The target is a HAD family hydrolase from a Planctomycetota bacterium.

Target sequence: MAGGKPAFVALDWNGTVVPFFGLEPYLGALEIVADWRSQDLLVFVVSRAGQKTIERDVERTGLLNDGVFGCADKGPILQDLCARYGDGILLGDHPTDLRAACTAGIPFLQAGLEGQPRLSEADGYYREWGEVQLLVEALWGSTP

Starting binder sequence: GMFYKILRSGTLLVVDPEAEPLADMTPEALADKFSSREEVSREEAERLIREHAAKYPGSVRVIN

Here is the predicted structure of the unmutated complex.
Amino acid sequence: MAGGKPAFVALDWNGTVVPFFGLEPYLGALEIVADWRSQDLLVFVVSRAGQKTIERDVERTGLLNDGVFGCADKGPILQDLCARYGDGILLGDHPTDLRAACTAGIPFLQAGLEGQPRLSEADGYYREWGEVQLLVEALWGSTP
Amino acid sequence: GMFYKILRSGTLLVVDPEAEPLADMTPEALADKFSSREEVSREEAERLIREHAAKYPGSVRVIN
């Protein structure tokens, strides 16, 4: 993605927003997502969980969002989002997220919130949500 | 079997793959989050729960 603000951020769920279904969101996740949406950045949840399961868990946490997708293969969903809205960014913790982002041609910022080993092809890596804004801004190519 | 993981918070997470919230996840989607080393028998899971709860009260979450 060559400079400029993306249209959306897509979020994996388990290991990215929450450790696992039913658990509390990671510190900072809800606030940062709300802030992104206040700046007109769309936020989507894209999970390999079933649609009903992911909808229920997202609702439980109160995460503000512009859409929730339960899908076996994230690549086509991300491609559709890009076609509708423009370039995006994917946040996730697992190699399957990296593959999905590559399929869609968008950057992948890897969540290492549980100490996941860094994937060499990830465009960034963060160990807490407090780090993510600088990584996202770097991908935008924006200068203060 | 069942899956388990010690989270960075210190919480023991134990997951029954047949639990209702997981009913529509594929085995591949579940395997994204757990390795084969994190799969145990139900009896072993029960022992892990008891031992962890004894050492760290209130630090076990079970999805079943």

All structures and outcomes here are computed predictions, and none has been tested experimentally.

The first candidate mutates the starting binder, our initial template, from L to Q at position 13, a strand site that packs against target F20. The calculation strongly disfavors it. No reliable binding pose emerges, probably because a polar amide is a poor partner for the phenyl ring.

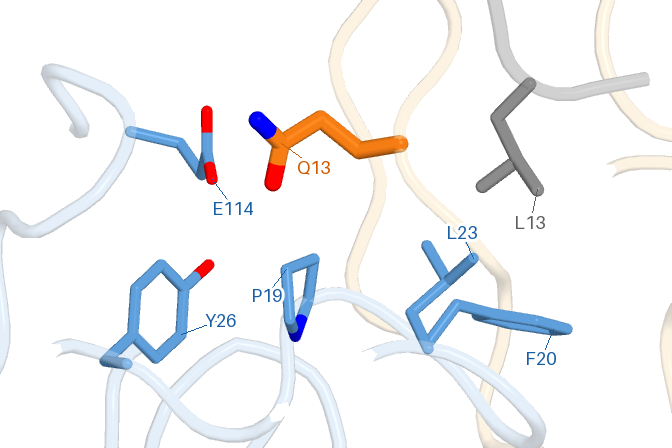
L to Q at binder position 13, overlaid on the template's pose near target P19, F20 and L23, with the old side chain gray, the new one orange and target residues blue. Each close-up shows one of several predicted models, with close polar atoms joined by dashes; the text goes by what most predictions agree on, which may be fewer bonds.

Next come L to F at position 7 and D to E at position 24. Strand residue L7 rests on target P19 and E114, while loop residue D24 hydrogen bonds to target T53 and the G50 backbone. Computed binding is essentially unchanged, and the template stays. F7 adds target L23, but E24 keeps only the T53 bond and binder V15 leaves target F20, so gains and losses may cancel.

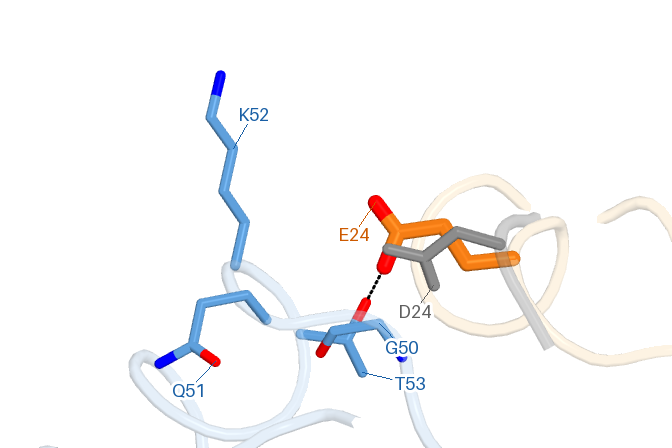
D to E at binder position 24, beside target G50, K52 and T53.

Candidate 3 combines E to F at position 20 with D to L at position 32. In the template, E20 forms a salt bridge with target R56, and helix residue D32 forms one with target R48 while also contacting H94. Computed binding goes down. Binder F20 only grazes R56, and L32 retains just the packing on H94. Losing two charge pairs is a plausible cause, though their shares are unknown.

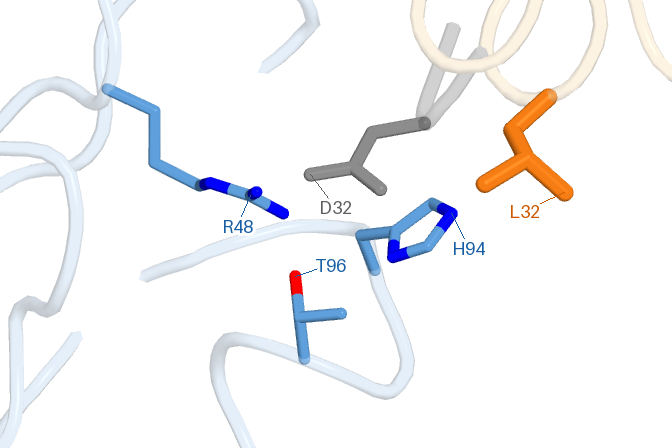
D to L at binder position 32, with target R48, H94 and T96.

D to L at position 32 returns alongside L to K at position 7, changing the partners of target R48 and H94 and of P19 and E114. The pair is heavily disfavored by the calculation. The model finds no dependable pose; a charge at a hydrophobic packing site may compound the missing salt bridge.

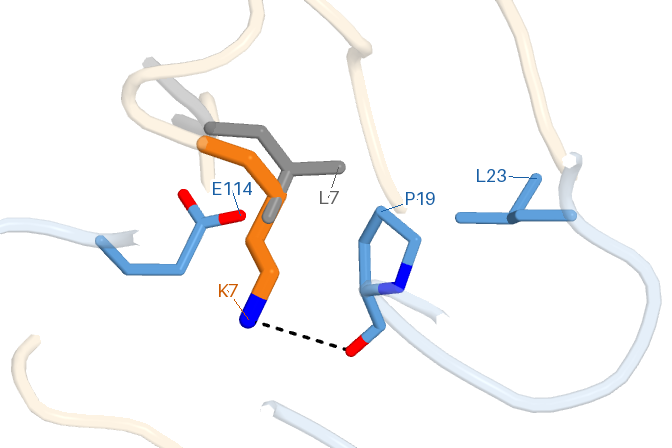
L to K at binder position 7, near target P19, L23 and E114.

Candidate 5 carries F to Y at position 34, a helix site with no consistent target contact. Computed binding falls. Y34 reaches target F20, but binder M25 leaves target A49, A29 leaves R48, and the D32 salt bridge breaks. Accommodating the hydroxyl may shift the helix, costing more than the new contact returns.

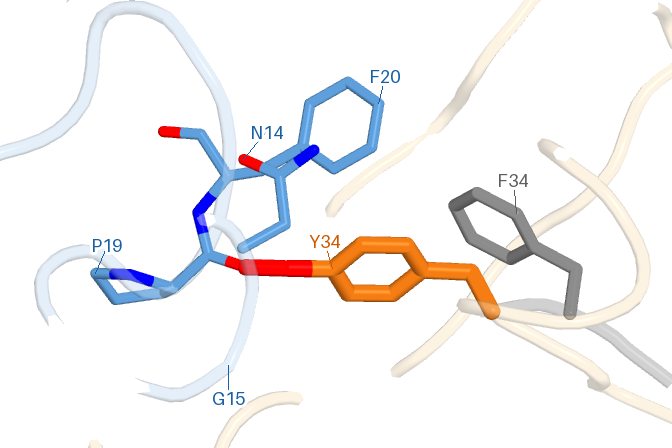
F to Y at binder position 34, near target N14, P19 and F20.

The following candidate has R to W at position 8 and R to L at position 61. Loop residue R8 lies against target E114 and bonds to it through its own backbone; strand residue R61 packs on target L23 and hydrogen bonds to the G22 backbone. The calculation disfavors this by a wide margin. The pose is too uncertain to read, although leucine could not reproduce arginine's side-chain hydrogen bond.

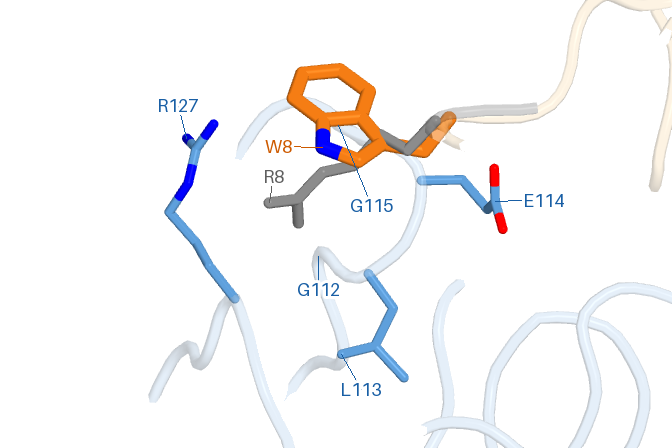
R to W at binder position 8, beside target L113, E114 and R127.

Candidate 7 makes two loop mutations, E to G at position 20 and R to F at position 37. E20 pairs with target R56, whereas R37 has no stable partner on the target. Computed binding goes up sharply, and this becomes the template. F37 packs on target F20, while G20 merely brushes T53 and binder D24 loses G50. The added aromatic contact is the likelier benefit, but neither mutation is tested alone.

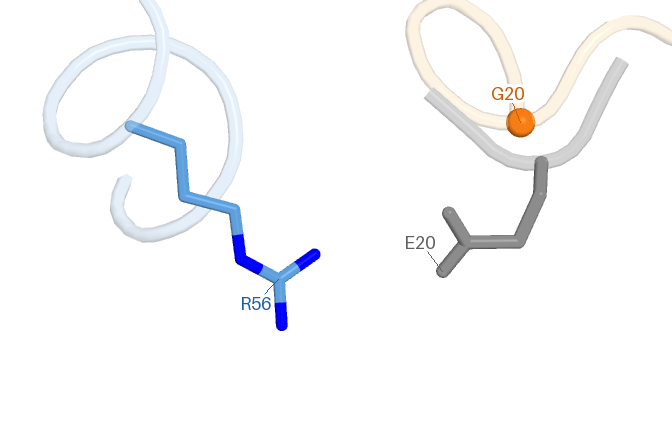
E to G at binder position 20, with target R56.

In this template, binder L13 touches both target F20 and L23, and the mutation is L to A at position 13. The calculation strongly disfavors it. As with glutamine, no credible pose remains, suggesting that the site needs both hydrophobic character and more reach than a methyl group offers.

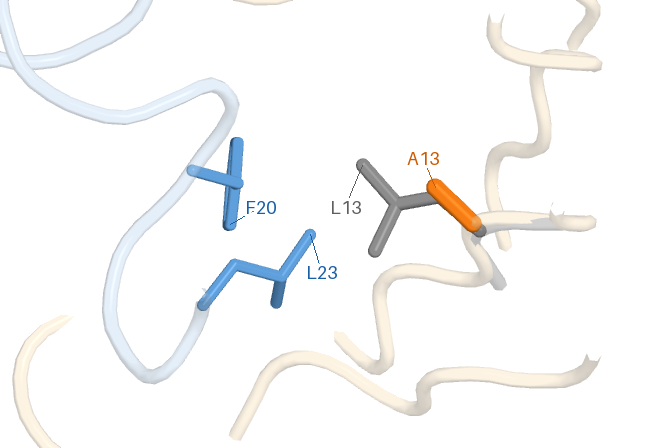
L to A at binder position 13, overlaid on the template's pose beside target F20 and L23.

Candidate 9 pairs L to F at position 22 with I to V at position 63. Loop residue L22 sits on target F21, and strand residue I63 on target F20. Computed binding drops steeply. With no trustworthy pose, crowding by the larger ring and a gap left by the shorter valine both remain possible.

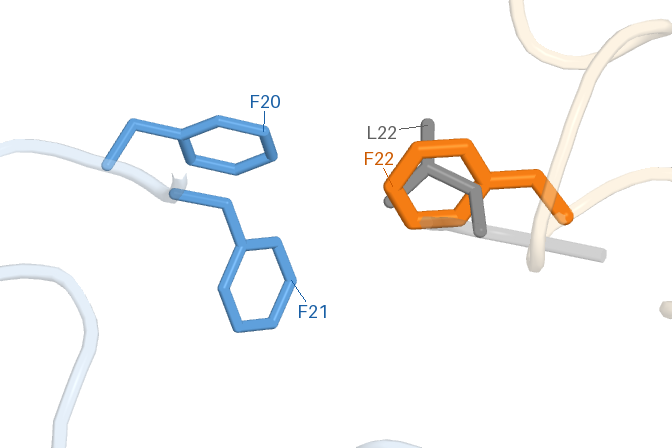
L to F at binder position 22, next to target F20 and F21.

Then comes P to V at position 21, where the template's loop proline packs against target F21. This is favored by the calculation and is carried forward in the template. V21 keeps F21 and adds packing on target T53, although binder R8 loses a hydrogen bond to the G112 backbone. The branched side chain, or a backbone freed from the proline ring, may fit this surface better.

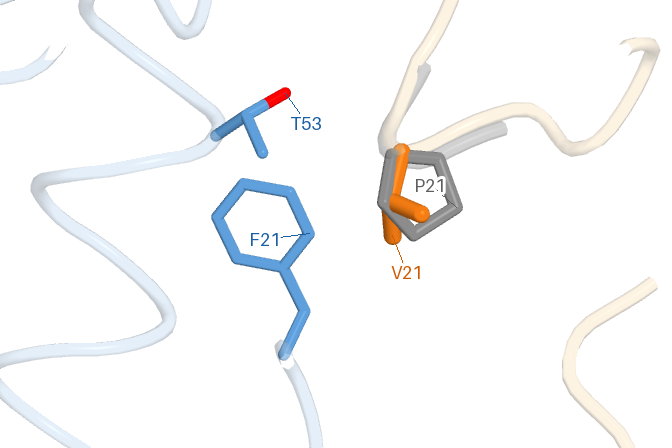
P to V at binder position 21, with target F21 and T53.

Candidate 11 combines L to F at position 22 with R to E at position 61, altering contacts with target F21 and with G22 and L23, respectively. Computed binding goes down. Binder F22 touches both target F20 and F21, but I63 loses F20, and V21 trades its T53 packing for a backbone hydrogen bond. E61 still lies on L23 but cannot donate a hydrogen bond to G22. Either mutation could be responsible.

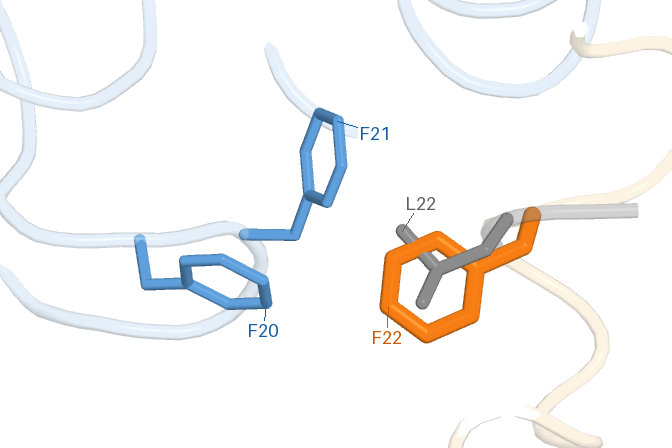
L to F at binder position 22, shown with target F20 and F21.

The next mutation is L to M at position 7, where leucine contacts target P19 and E114. It is strongly disfavored by the calculation. M7 touches P19 and L23 but leaves E114, and binder V21 loses T53. Phenylalanine kept E114 in candidate 2, so that contact may matter, though these small shifts hardly explain so large a drop.

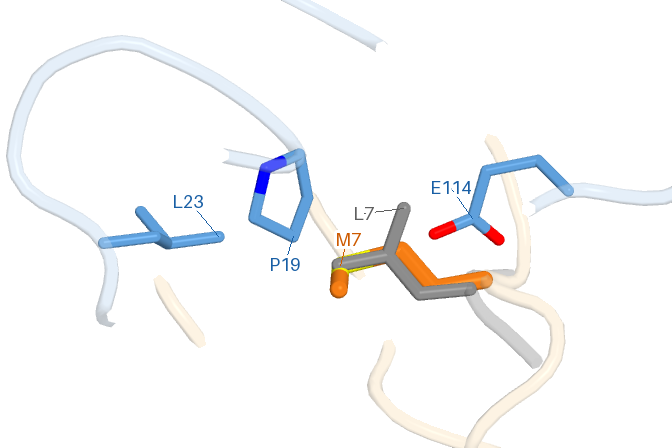
L to M at binder position 7, among target P19, L23 and E114.

Candidate 13 is E to Q at position 28, a helix residue that only skims target R48. Computed binding holds about level, and the template is kept. Q28 is just as peripheral, so the charge seems to contribute little. Binder V21 again loses T53, which suggests that this contact is not decisive.

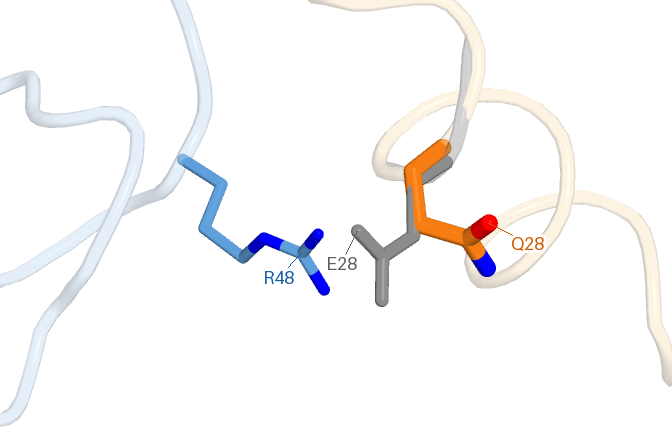
E to Q at binder position 28, near target R48.

Next is R to Y at position 8. Besides its E114 contacts, the template's R8 hydrogen bonds to the backbones of target L113 and R127, close to the positive charge of R127. The calculation shows no real preference, so R8 stays. Y8 keeps the E114 contacts, packs on L113 and G115, and bonds to the G115 backbone. These contacts, with relief from charge repulsion, may offset the lost bonds.

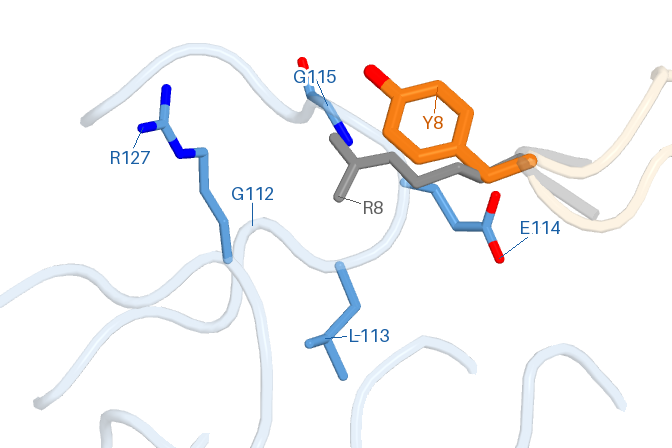
R to Y at binder position 8, along target L113, E114, G115 and R127.

Candidate 15 has R to I at position 8, facing the target's E114 loop, and M to W at position 25, where methionine lies on target R48 and A49. Computed binding falls a long way. I8 retains only the E114 contacts, and W25 exchanges R48 for target F21. Binder D24 regains G50, but L13 loses L23 and V21 loses T53. The bulky indole may displace its neighbors, while isoleucine replaces none of arginine's side-chain bonds.

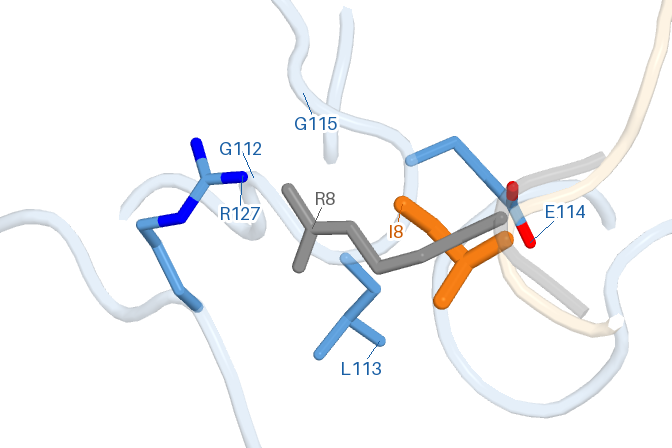
R to I at binder position 8, beside target L113, E114 and R127.

R to K at position 8 follows, together with D to A at position 32, changing the residues that engage the target's E114 loop and its R48 and H94. The calculation disfavors the combination. K8 holds E114 but lacks the bonds to L113 and R127, A32 scarcely reaches R48 or H94, and binder V21 leaves T53. Polar contacts disappear at both sites, so either loss could account for the result.

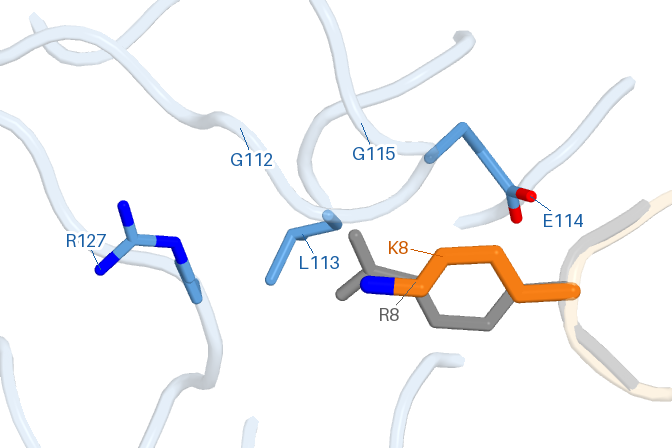
R to K at binder position 8, near target L113, E114 and R127.

Candidate 17 joins M to W at position 25 and E to Q at position 28; M25 packs on target R48 and A49, and E28 grazes R48. Computed binding goes down markedly. W25 keeps both partners and adds target F21, while binder L22 loses F21 and V21 loses T53. New contacts from binder D24 to G50 and from K33 to the N14 backbone do not compensate. Since Q28 alone is neutral, tryptophan is the likely cause, perhaps by crowding L22.

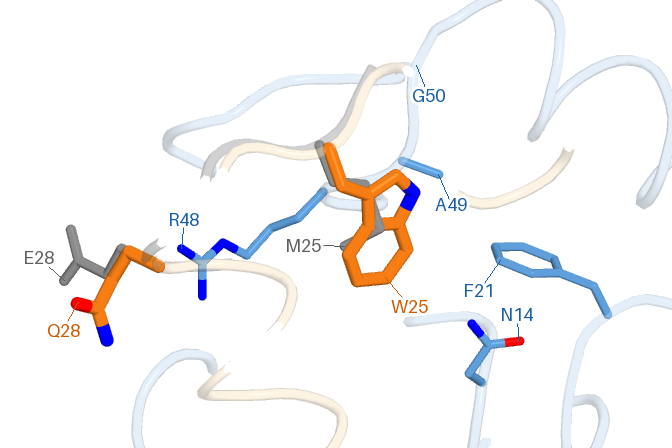
M to W at binder position 25 and E to Q at position 28, with target F21, R48 and A49.

Candidate 18 carries G to E at position 20 and K to I at position 33. Binder G20 brushes target T53, and helix residue K33 lies against target F20 and F21. The calculation favors this candidate, which becomes the template. The restored E20 makes no lasting target contact, and I33 packs on target F20. An uncharged hydrophobic group plausibly suits that ring better than lysine, although the two mutations are not separated.

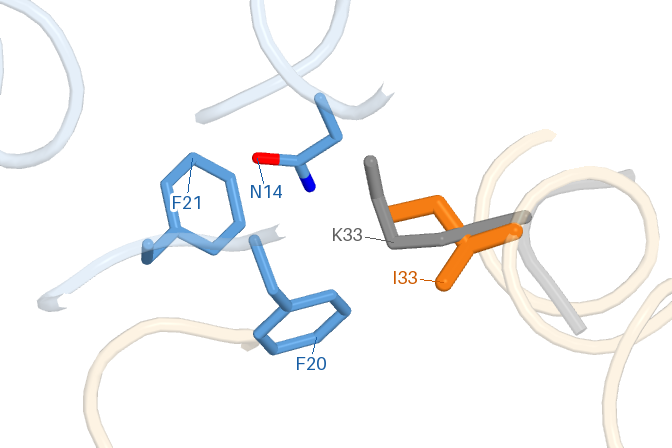
K to I at binder position 33, with target N14, F20 and F21.

This is the best design overall, with a confidently modelled interface and computed binding far above the start. Its net mutations are P to V at position 21, K to I at position 33 and R to F at position 37.

Final binder sequence: GMFYKILRSGTLLVVDPEAEVLADMTPEALADIFSSFEEVSREEAERLIREHAAKYPGSVRVIN

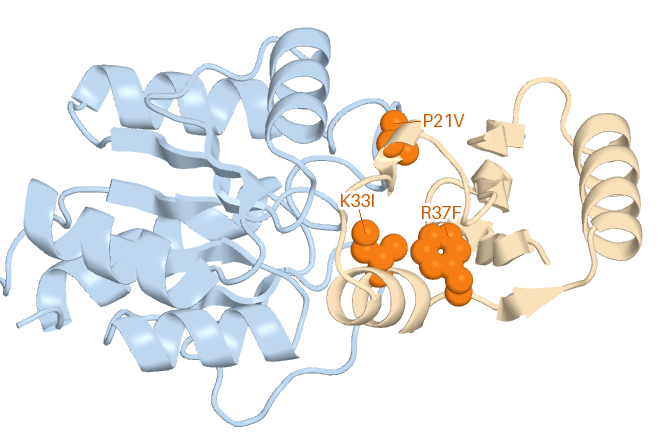
The final complex, with the target pale blue, the binder pale orange and side chains that differ from the start as orange spheres.

For this target, the predictions favor a hydrophobic cluster around its exposed F20, supplied by binder L13, V15, I33, F37 and I63, with V21 and L22 covering target F21. Binder L7 spans target P19 and E114, and position 8 does best with arginine or tyrosine, whose side chains hydrogen bond to nearby target backbone. The favored designs also retain R61 against target G22 and L23, the slender M25 against R48 and A49, and the acidic D32 paired with R48. Binder charges at positions 20 and 28 appear dispensable.

The predictions argue against a small or polar residue at binder position 13, methionine at 7, tryptophan at 25 and tyrosine at 34. Removing the acid at 32, replacing R61 and placing phenylalanine at 22 also fare poorly, though each is seen only alongside another mutation. Added bulk seems to help when it extends the cluster on target F20 without dislodging the contacts around it.